User: The target is glutathione peroxidase: MPTLPPLKVKRADGSQMDLAECRGKLLLLVNTASECGYTRQYAGLQELHEMFGPDRLVVLAFPCNQFGNQEPGSEAEIAAFCESRFAIRFPLMAKVDVNGPDADPLWRWLTLADSEWPQPVKWNFTKFLLDRQGRLVKRYEPVVEPWEIAEDIRALLPAR

The starting design is a 63-residue minibinder: PPGRLFGDEYTEEDIEESRRRMRRRERFFQNHPELSRAFERTEAIEQRLFEEMLEAYEAQRRR

Predicted complex (target, then binder):
């Protein structure tokens, strides 16, 4: 299983986050949209943050406009929406492409990490769970509610 | 792709699917009482979103 390479990602406010600083914690990486039927899942993502974060789990939301044009807004507009509708307290990232020639390096890695062949993201709210060593453990299709992931997260955390 | 949360037309199937999701979520938290603080905070949001969906559905039927 390949390990997450040294990568930096950009927050919605333009600041950088070094993913190496998340070593020792689980990562749940999600491509998101504000105008999707799955947008309600932001509430469940916040639930996971409250259950396990920020000491054991880091949830990162990556806005992406590649599926149905369902994320047309600016980073500022997206952040305001997430705050007002869902009171999100986990990091919201800058908007990225997840597929294609301009895909963010993290998402290019994610789509290759558990397969000999590229496995493109297929829709909004696809989730990727990485273990404490930065290895991709599981990919969840959009229909999987965030609370359904809680048991997989608990299984990857150290015993008390 | 699934329908949009905002601005799209809803079907009766969307309403029923949403009810089933809310029931499954409620049952999960009943079986995991150690997670009840997370549930209580987000339950209000989930309920409000469902009520908005119902209002939109009813409004579109009256057009």
């Amino acid at each position: 299983m390949p390990t997450l390479p040294p990568l930096k990602v950009k927050r919605a406010d333009g600041s950088q986050m070094d993913l190496a600083e998340c070593r020792g914690k689980l990562l749940l990486l999600v491509n998101t949209a504000s105008e999707c039927g799955y947008t309600r899942q932001y509430a469940g993502l916040q639930e996971l943050h409250e259950m396990f974060g920020p000491d054991r789990l880091v949830v990162l939301a990556f806005p992406c406009n590649q599926f149905g044009n369902q994320e047309p807004g600016s980073e500022a507009e997206i952040a305001a929406f997430c705050e007002s509708r869902f009171a999100i307290r986990f990091p919201l990232m800058a908007k990225v492409d997840v597929n294609g020639p301009d895909a963010d390096p993290l998402w290019r890695w994610l789509t290759l990490a558990d397969s000999e062949w590229p496995q493109p993201v297929k829709w909004n709210f696809t989730k990727f769970l990485l273990d404490r060593q930065g290895r991709l453990v599981k990919r969840y299709e959009p229909v999987v509610e965030p609370w359904e992931i809680a048991e997989d997260i608990r299984a990857l955390l150290p015993a008390r | 792709p699934p329908g949009r949360l905002f601005g799209d037309e809803y079907t009766e199937e969307d309403i029923e699917e949403s009810r089933r999701r809310m029931r499954r979520r409620e049952r999960f938290f009943q079986n995991h009482p150690e997670l009840s603080r997370a549930f209580e905070r987000t339950e209000a949001i989930e309920q409000r979103l469902f009520e908005e969906m119902l209002e939109a559905y009813e409004a579109q039927r009256r057009r």

Where do they meet?

Advisor: Two binder helices lie against a mostly helical target surface that includes Arg40, Glu47, Met51, Trp147 and Glu151, while the binder's N-terminal loop runs beside target Cys36 and Gly37. All structures and binding effects described here are computed, not measured.

User: What does Pro2Leu do to the binder?

Advisor: Pro2, in the N-terminal loop, rests on target Tyr38. Predicted binding stays about the same, so the starting design stands. Leucine touches target Ser34 and Glu77 instead, and binder Pro1 leaves target Trp123, perhaps an even trade.

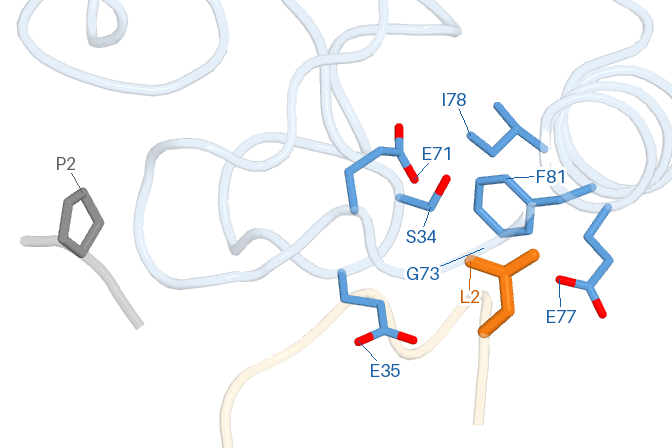
Pro2Leu near target Ser34 and Glu77, with the old binder laid onto the new pose, the old side chain gray, the new one orange and target residues blue. Here and below, any dashes link polar atoms that lie close in one sampled model; only those that persist from model to model count as bonds in the text.

User: And Phe28Tyr?

Advisor: Phe28, in helix 1, lies against target Trp147 and Ala150. The mutant is predicted to bind about as well and is not kept. Tyrosine retains target Trp147 and hydrogen-bonds to Glu151, which may only offset the contacts lost at Ala150 and by the binder's first two prolines.

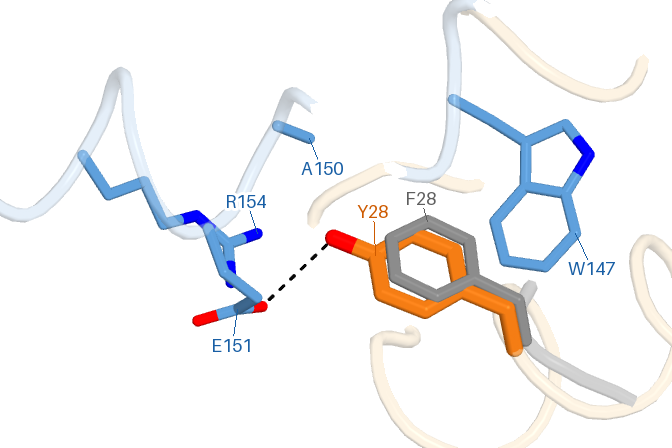
Phe28Tyr beside target Trp147, Ala150 and Glu151.

User: What about Ile45Val?

Advisor: Ile45, in helix 2, touches target Phe86. This mutant is predicted to bind more tightly and becomes the best design so far. Valine meets target Ala43, binder Phe39 reaches target Gly44, and binder Leu5 gains a backbone hydrogen bond with target Glu35. The smaller side chain may let the helix settle more snugly.

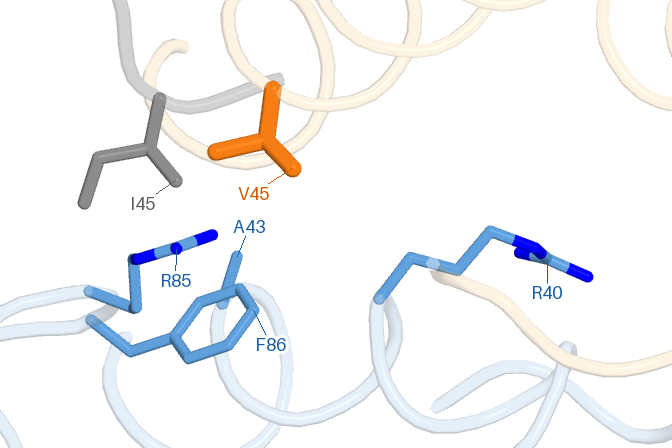
Ile45Val with target Arg40, Ala43 and Phe86.

User: Building on that, Pro1Ala?

Advisor: Pro1 sits against target Trp123. With alanine, the design is predicted to bind more weakly, so proline stays. Alanine has no lasting contact, the pose shifts, and the loop lets go of target Glu35, Gly37 and Tyr38. Proline's stiffness may help position this end.

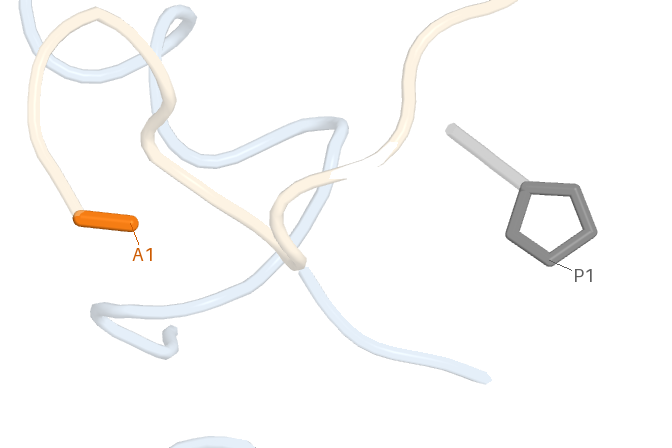
Pro1Ala, with the old binder laid onto the new pose and no target residue close enough to draw.

User: Glu40Arg?

Advisor: Binder Glu40, in helix 2, hydrogen-bonds through its backbone to target Glu47. Predicted binding is essentially unchanged, and the replacement is set aside. Arginine makes the same backbone bond, probably why reversing the charge matters little.

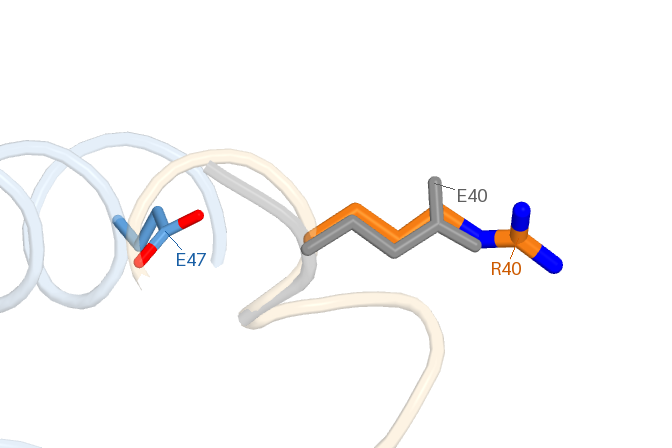
Glu40Arg beside target Glu47.

User: How about Phe6Tyr with Phe39Leu?

Advisor: Loop residue Phe6 touches target Phe81 and Arg85, while Phe39, in helix 2, nestles among target Gly44, Glu47, Leu48, Met51, Trp147 and Ala150. The pair is predicted to bind more weakly and is dropped. Tyr6 has no stable partner, and Leu39 reaches only target Glu47. Lost packing at either position could be responsible.

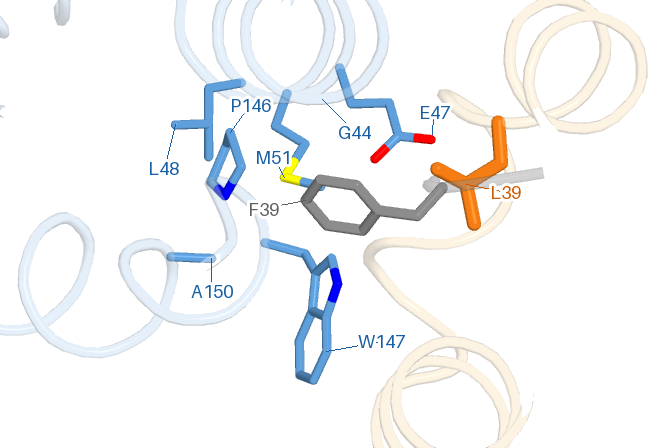
Phe39Leu among target Glu47, Leu48, Met51 and Trp147.

User: Arg25Trp with Phe39Tyr?

Advisor: Arg25, in helix 1, leans on target Trp147, and Phe39 occupies that largely nonpolar pocket. This mutant is predicted to bind far more weakly and is discarded. It has no reliable placement, so its contacts are unknown. A bulky tryptophan or a buried hydroxyl might crowd the site.

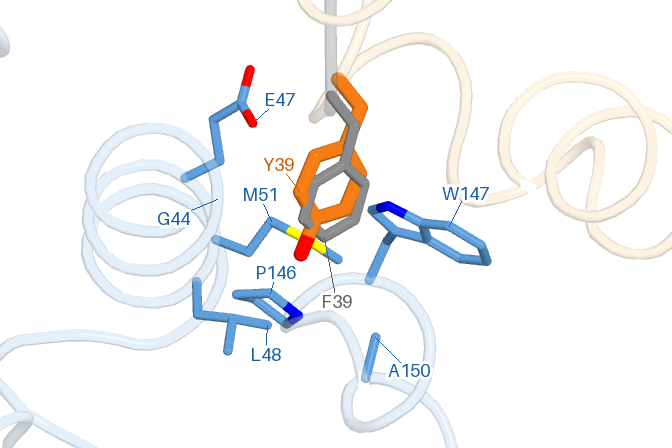
Phe39Tyr laid onto the earlier pose, among target Leu48, Met51 and Trp147.

User: What happens with Arg21Met and Arg24Lys?

Advisor: In helix 1, Arg21 touches the like-charged target Arg40, and Arg24 forms a salt bridge with target Glu148. Predicted binding holds about level, and neither is kept. Methionine contacts target Arg40 and Glu145. Lysine preserves the bridge, touches target Trp147 and hydrogen-bonds to the backbone of target Val143. Both long side chains appear to be adequate substitutes.

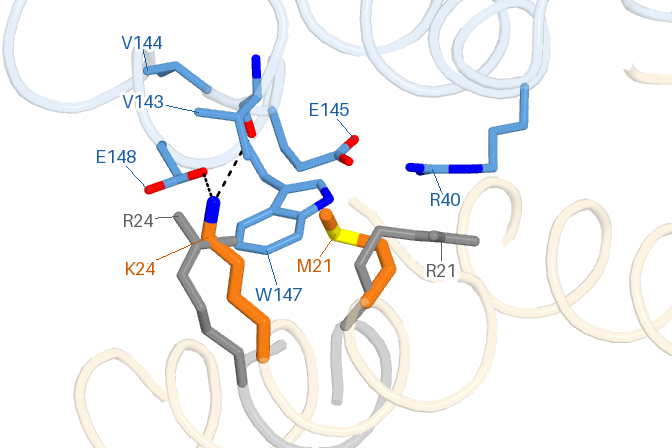
Arg21Met and Arg24Lys near target Arg40, Glu145, Trp147 and Glu148.

User: Phe39Arg with Glu46Gln?

Advisor: Phe39 fills its pocket, and Glu46, also in helix 2, pairs with target Arg40 while lying near the like-charged target Glu145. The mutant is predicted to bind about equally well and is not adopted. Arg39 makes no persistent contact, Gln46 hydrogen-bonds to target Glu47, and the binder shifts. New salt bridges from binder Arg21 and Arg25 to target Glu145 and Glu47 may compensate for the vacated pocket.

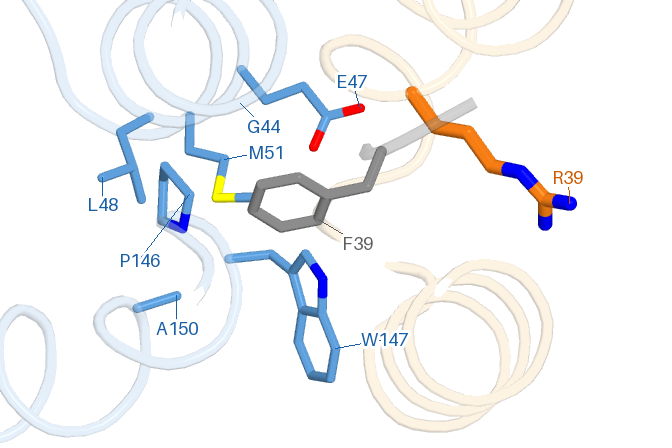
Phe39Arg with target Glu47, Met51 and Trp147.

User: Glu40Phe with Thr42Ile?

Advisor: Both original residues hydrogen-bond to target Glu47 from helix 2, and Thr42 also bonds to the backbone of target Gly44. Predicted binding is far weaker, so both stay as they were. No trustworthy pose emerges. Isoleucine lacks threonine's hydroxyl, a plausible cause, though the phenylalanine may contribute.

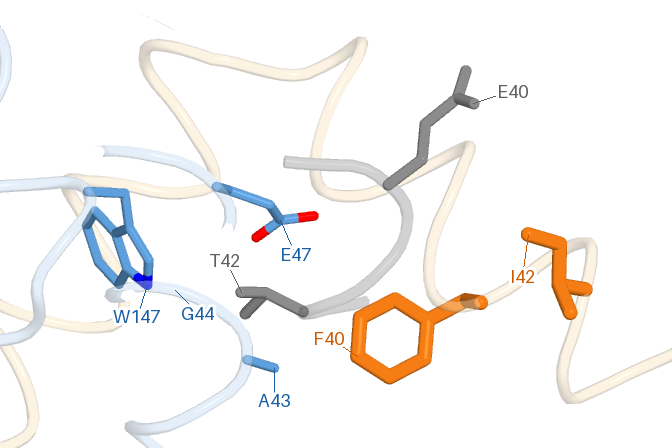
Glu40Phe and Thr42Ile laid onto the earlier pose, near target Gly44 and Glu47.

User: Arg21Asp alone?

Advisor: Arg21 lies against target Arg40. With aspartate, the design is predicted to bind far more weakly, and arginine stays. Asp21 loses that packing and sits near target Glu145. Since a mutant carrying neutral methionine is tolerated, repulsion and shorter reach are likelier causes than the missing positive charge.

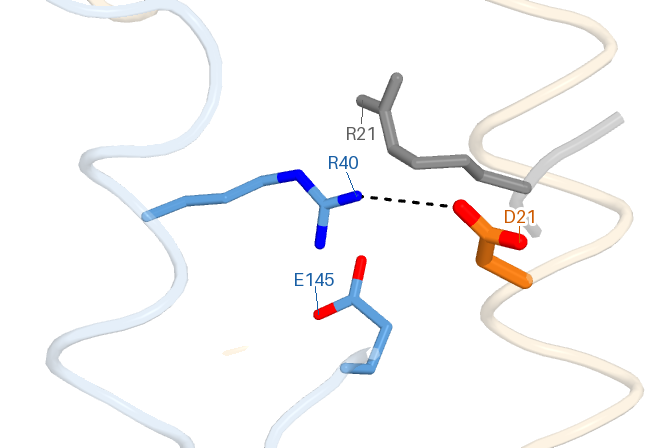
Arg21Asp near target Arg40 and Glu145.

User: Arg25Val with Arg41Met?

Advisor: Arg25 contacts target Trp147, while Arg41, in helix 2, touches target Glu47 and forms a salt bridge with target Glu50. The pair is predicted to bind far more weakly and is rejected. Its position on the target is uncertain. Losing the bridge could matter, as could valine's short reach and poor fit in helices.

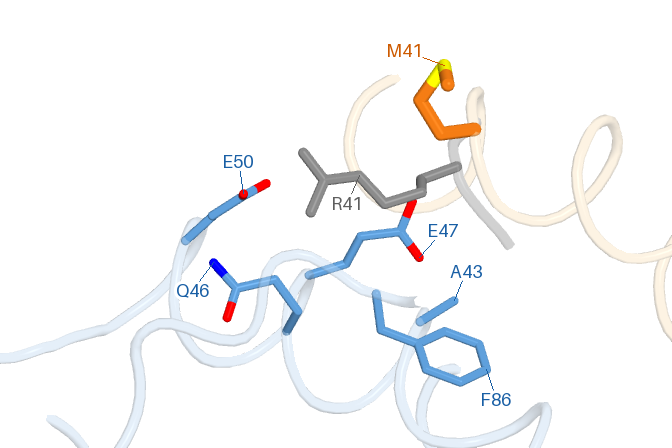
Arg41Met laid onto the earlier pose, near target Glu47 and Glu50.

User: What about Pro2Leu with His32Arg?

Advisor: Pro2 now touches target Gly37 and Tyr38, and His32, in the loop between the helices, just grazes target Glu151. The mutant is predicted to bind more tightly, so both replacements join Val45 in the best design so far. Leu2 finds target Phe81, and Arg32 lies along target Glu151 in a salt bridge. That bridge is a plausible reason, since Pro2Leu alone changes little in the starting design, but His32Arg is not tested separately.

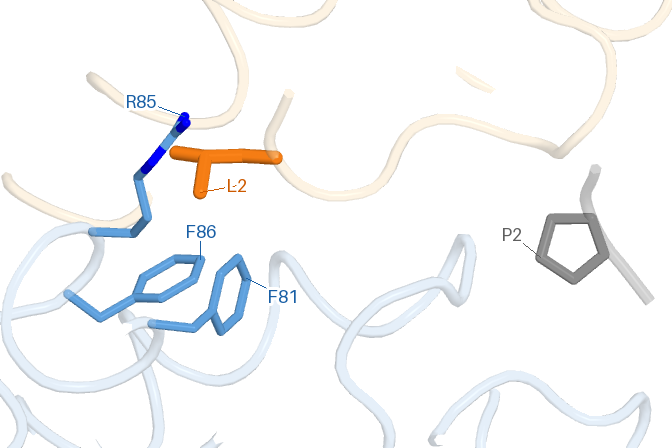
Pro2Leu near target Phe81, Arg85 and Phe86, with the old binder laid onto the new pose.

User: From there, Arg24Phe with Phe39Val?

Advisor: Arg24 bonds to target Glu148 and the backbone of target Val143, and Phe39's pocket now includes target Pro146. Far weaker binding is predicted, and neither replacement is kept. There is no dependable pose to inspect, but phenylalanine cannot form the salt bridge, and valine probably underfills the pocket.

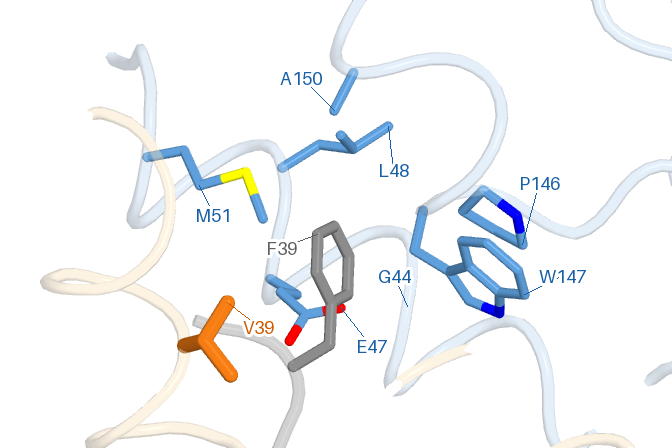
Phe39Val among target Leu48, Met51, Pro146 and Trp147.

User: Phe28Tyr and Glu40Arg together?

Advisor: Phe28 now rests on target Trp147 and Glu148, and binder Glu40 has its backbone bond to target Glu47. This combination is predicted to bind more tightly and becomes the best design so far. Tyr28 touches target Trp147, and binder Arg40 keeps the backbone bond. Each replacement alone makes little difference in an earlier design, and the contacts do not explain the gain.

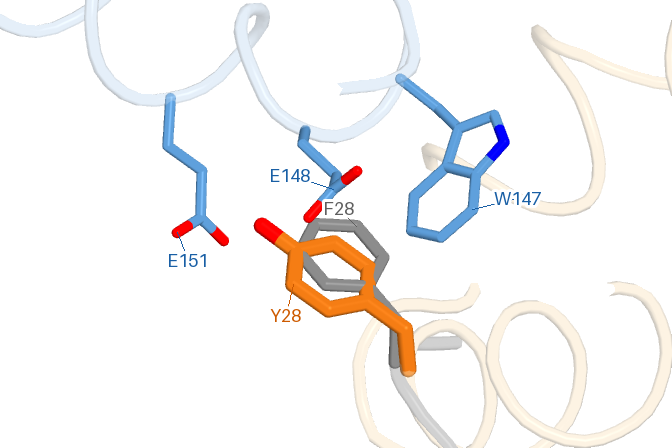
Phe28Tyr beside target Trp147, Glu148 and Glu151.

User: Leu5Ile with Arg48Glu?

Advisor: Loop residue Leu5 only brushes target Gln70 and Gly68, and Arg48, in helix 2, has no consistent partner. Predicted binding hardly moves, so the pair is left out. Ile5 makes no lasting contact and Glu48 just reaches target Arg85, suggesting that both positions are peripheral.

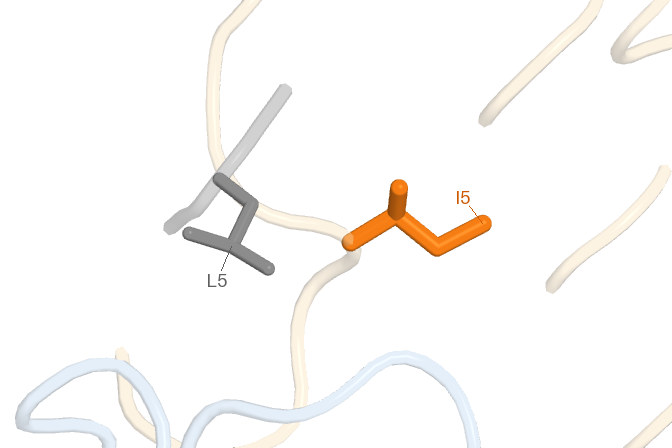
Leu5Ile, with the old binder laid onto the new pose and no target residue near enough to show.

User: Which design is best overall?

Advisor: The one carrying Pro2Leu, Phe28Tyr, His32Arg, Glu40Arg and Ile45Val, which is predicted to bind far more tightly than the start, with a confidently modelled interface: PLGRLFGDEYTEEDIEESRRRMRRRERYFQNRPELSRAFRRTEAVEQRLFEEMLEAYEAQRRR

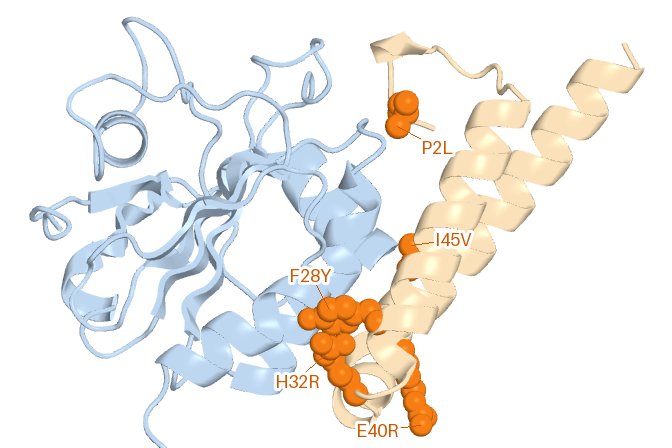
The final complex, with the target pale blue, the binder pale orange and the changed side chains as orange spheres.

User: What does this target want from a binder?

Advisor: In helix 2, the predictions favor Phe39 in the pocket lined by target Leu48, Met51 and Trp147, Thr42 hydrogen-bonding to target Gly44 and Glu47, and Arg41 pairing with target Glu50. A small valine at 45 and an acidic Glu46 sit against target Arg40.

In helix 1 and the following loop, they favor Arg25 and aromatic rings at 28 and 29 against target Trp147, positive side chains at 24 and 32 facing target Glu148 and Glu151, and a long side chain at 21.

They disfavor aspartate at binder position 21 and alanine at 1. Mutants that replace Arg25, Arg41 or Thr42, remove the charge at 24, or put leucine, valine or tyrosine at 39 also fare worse, although those replacements come in pairs and their individual costs remain uncertain.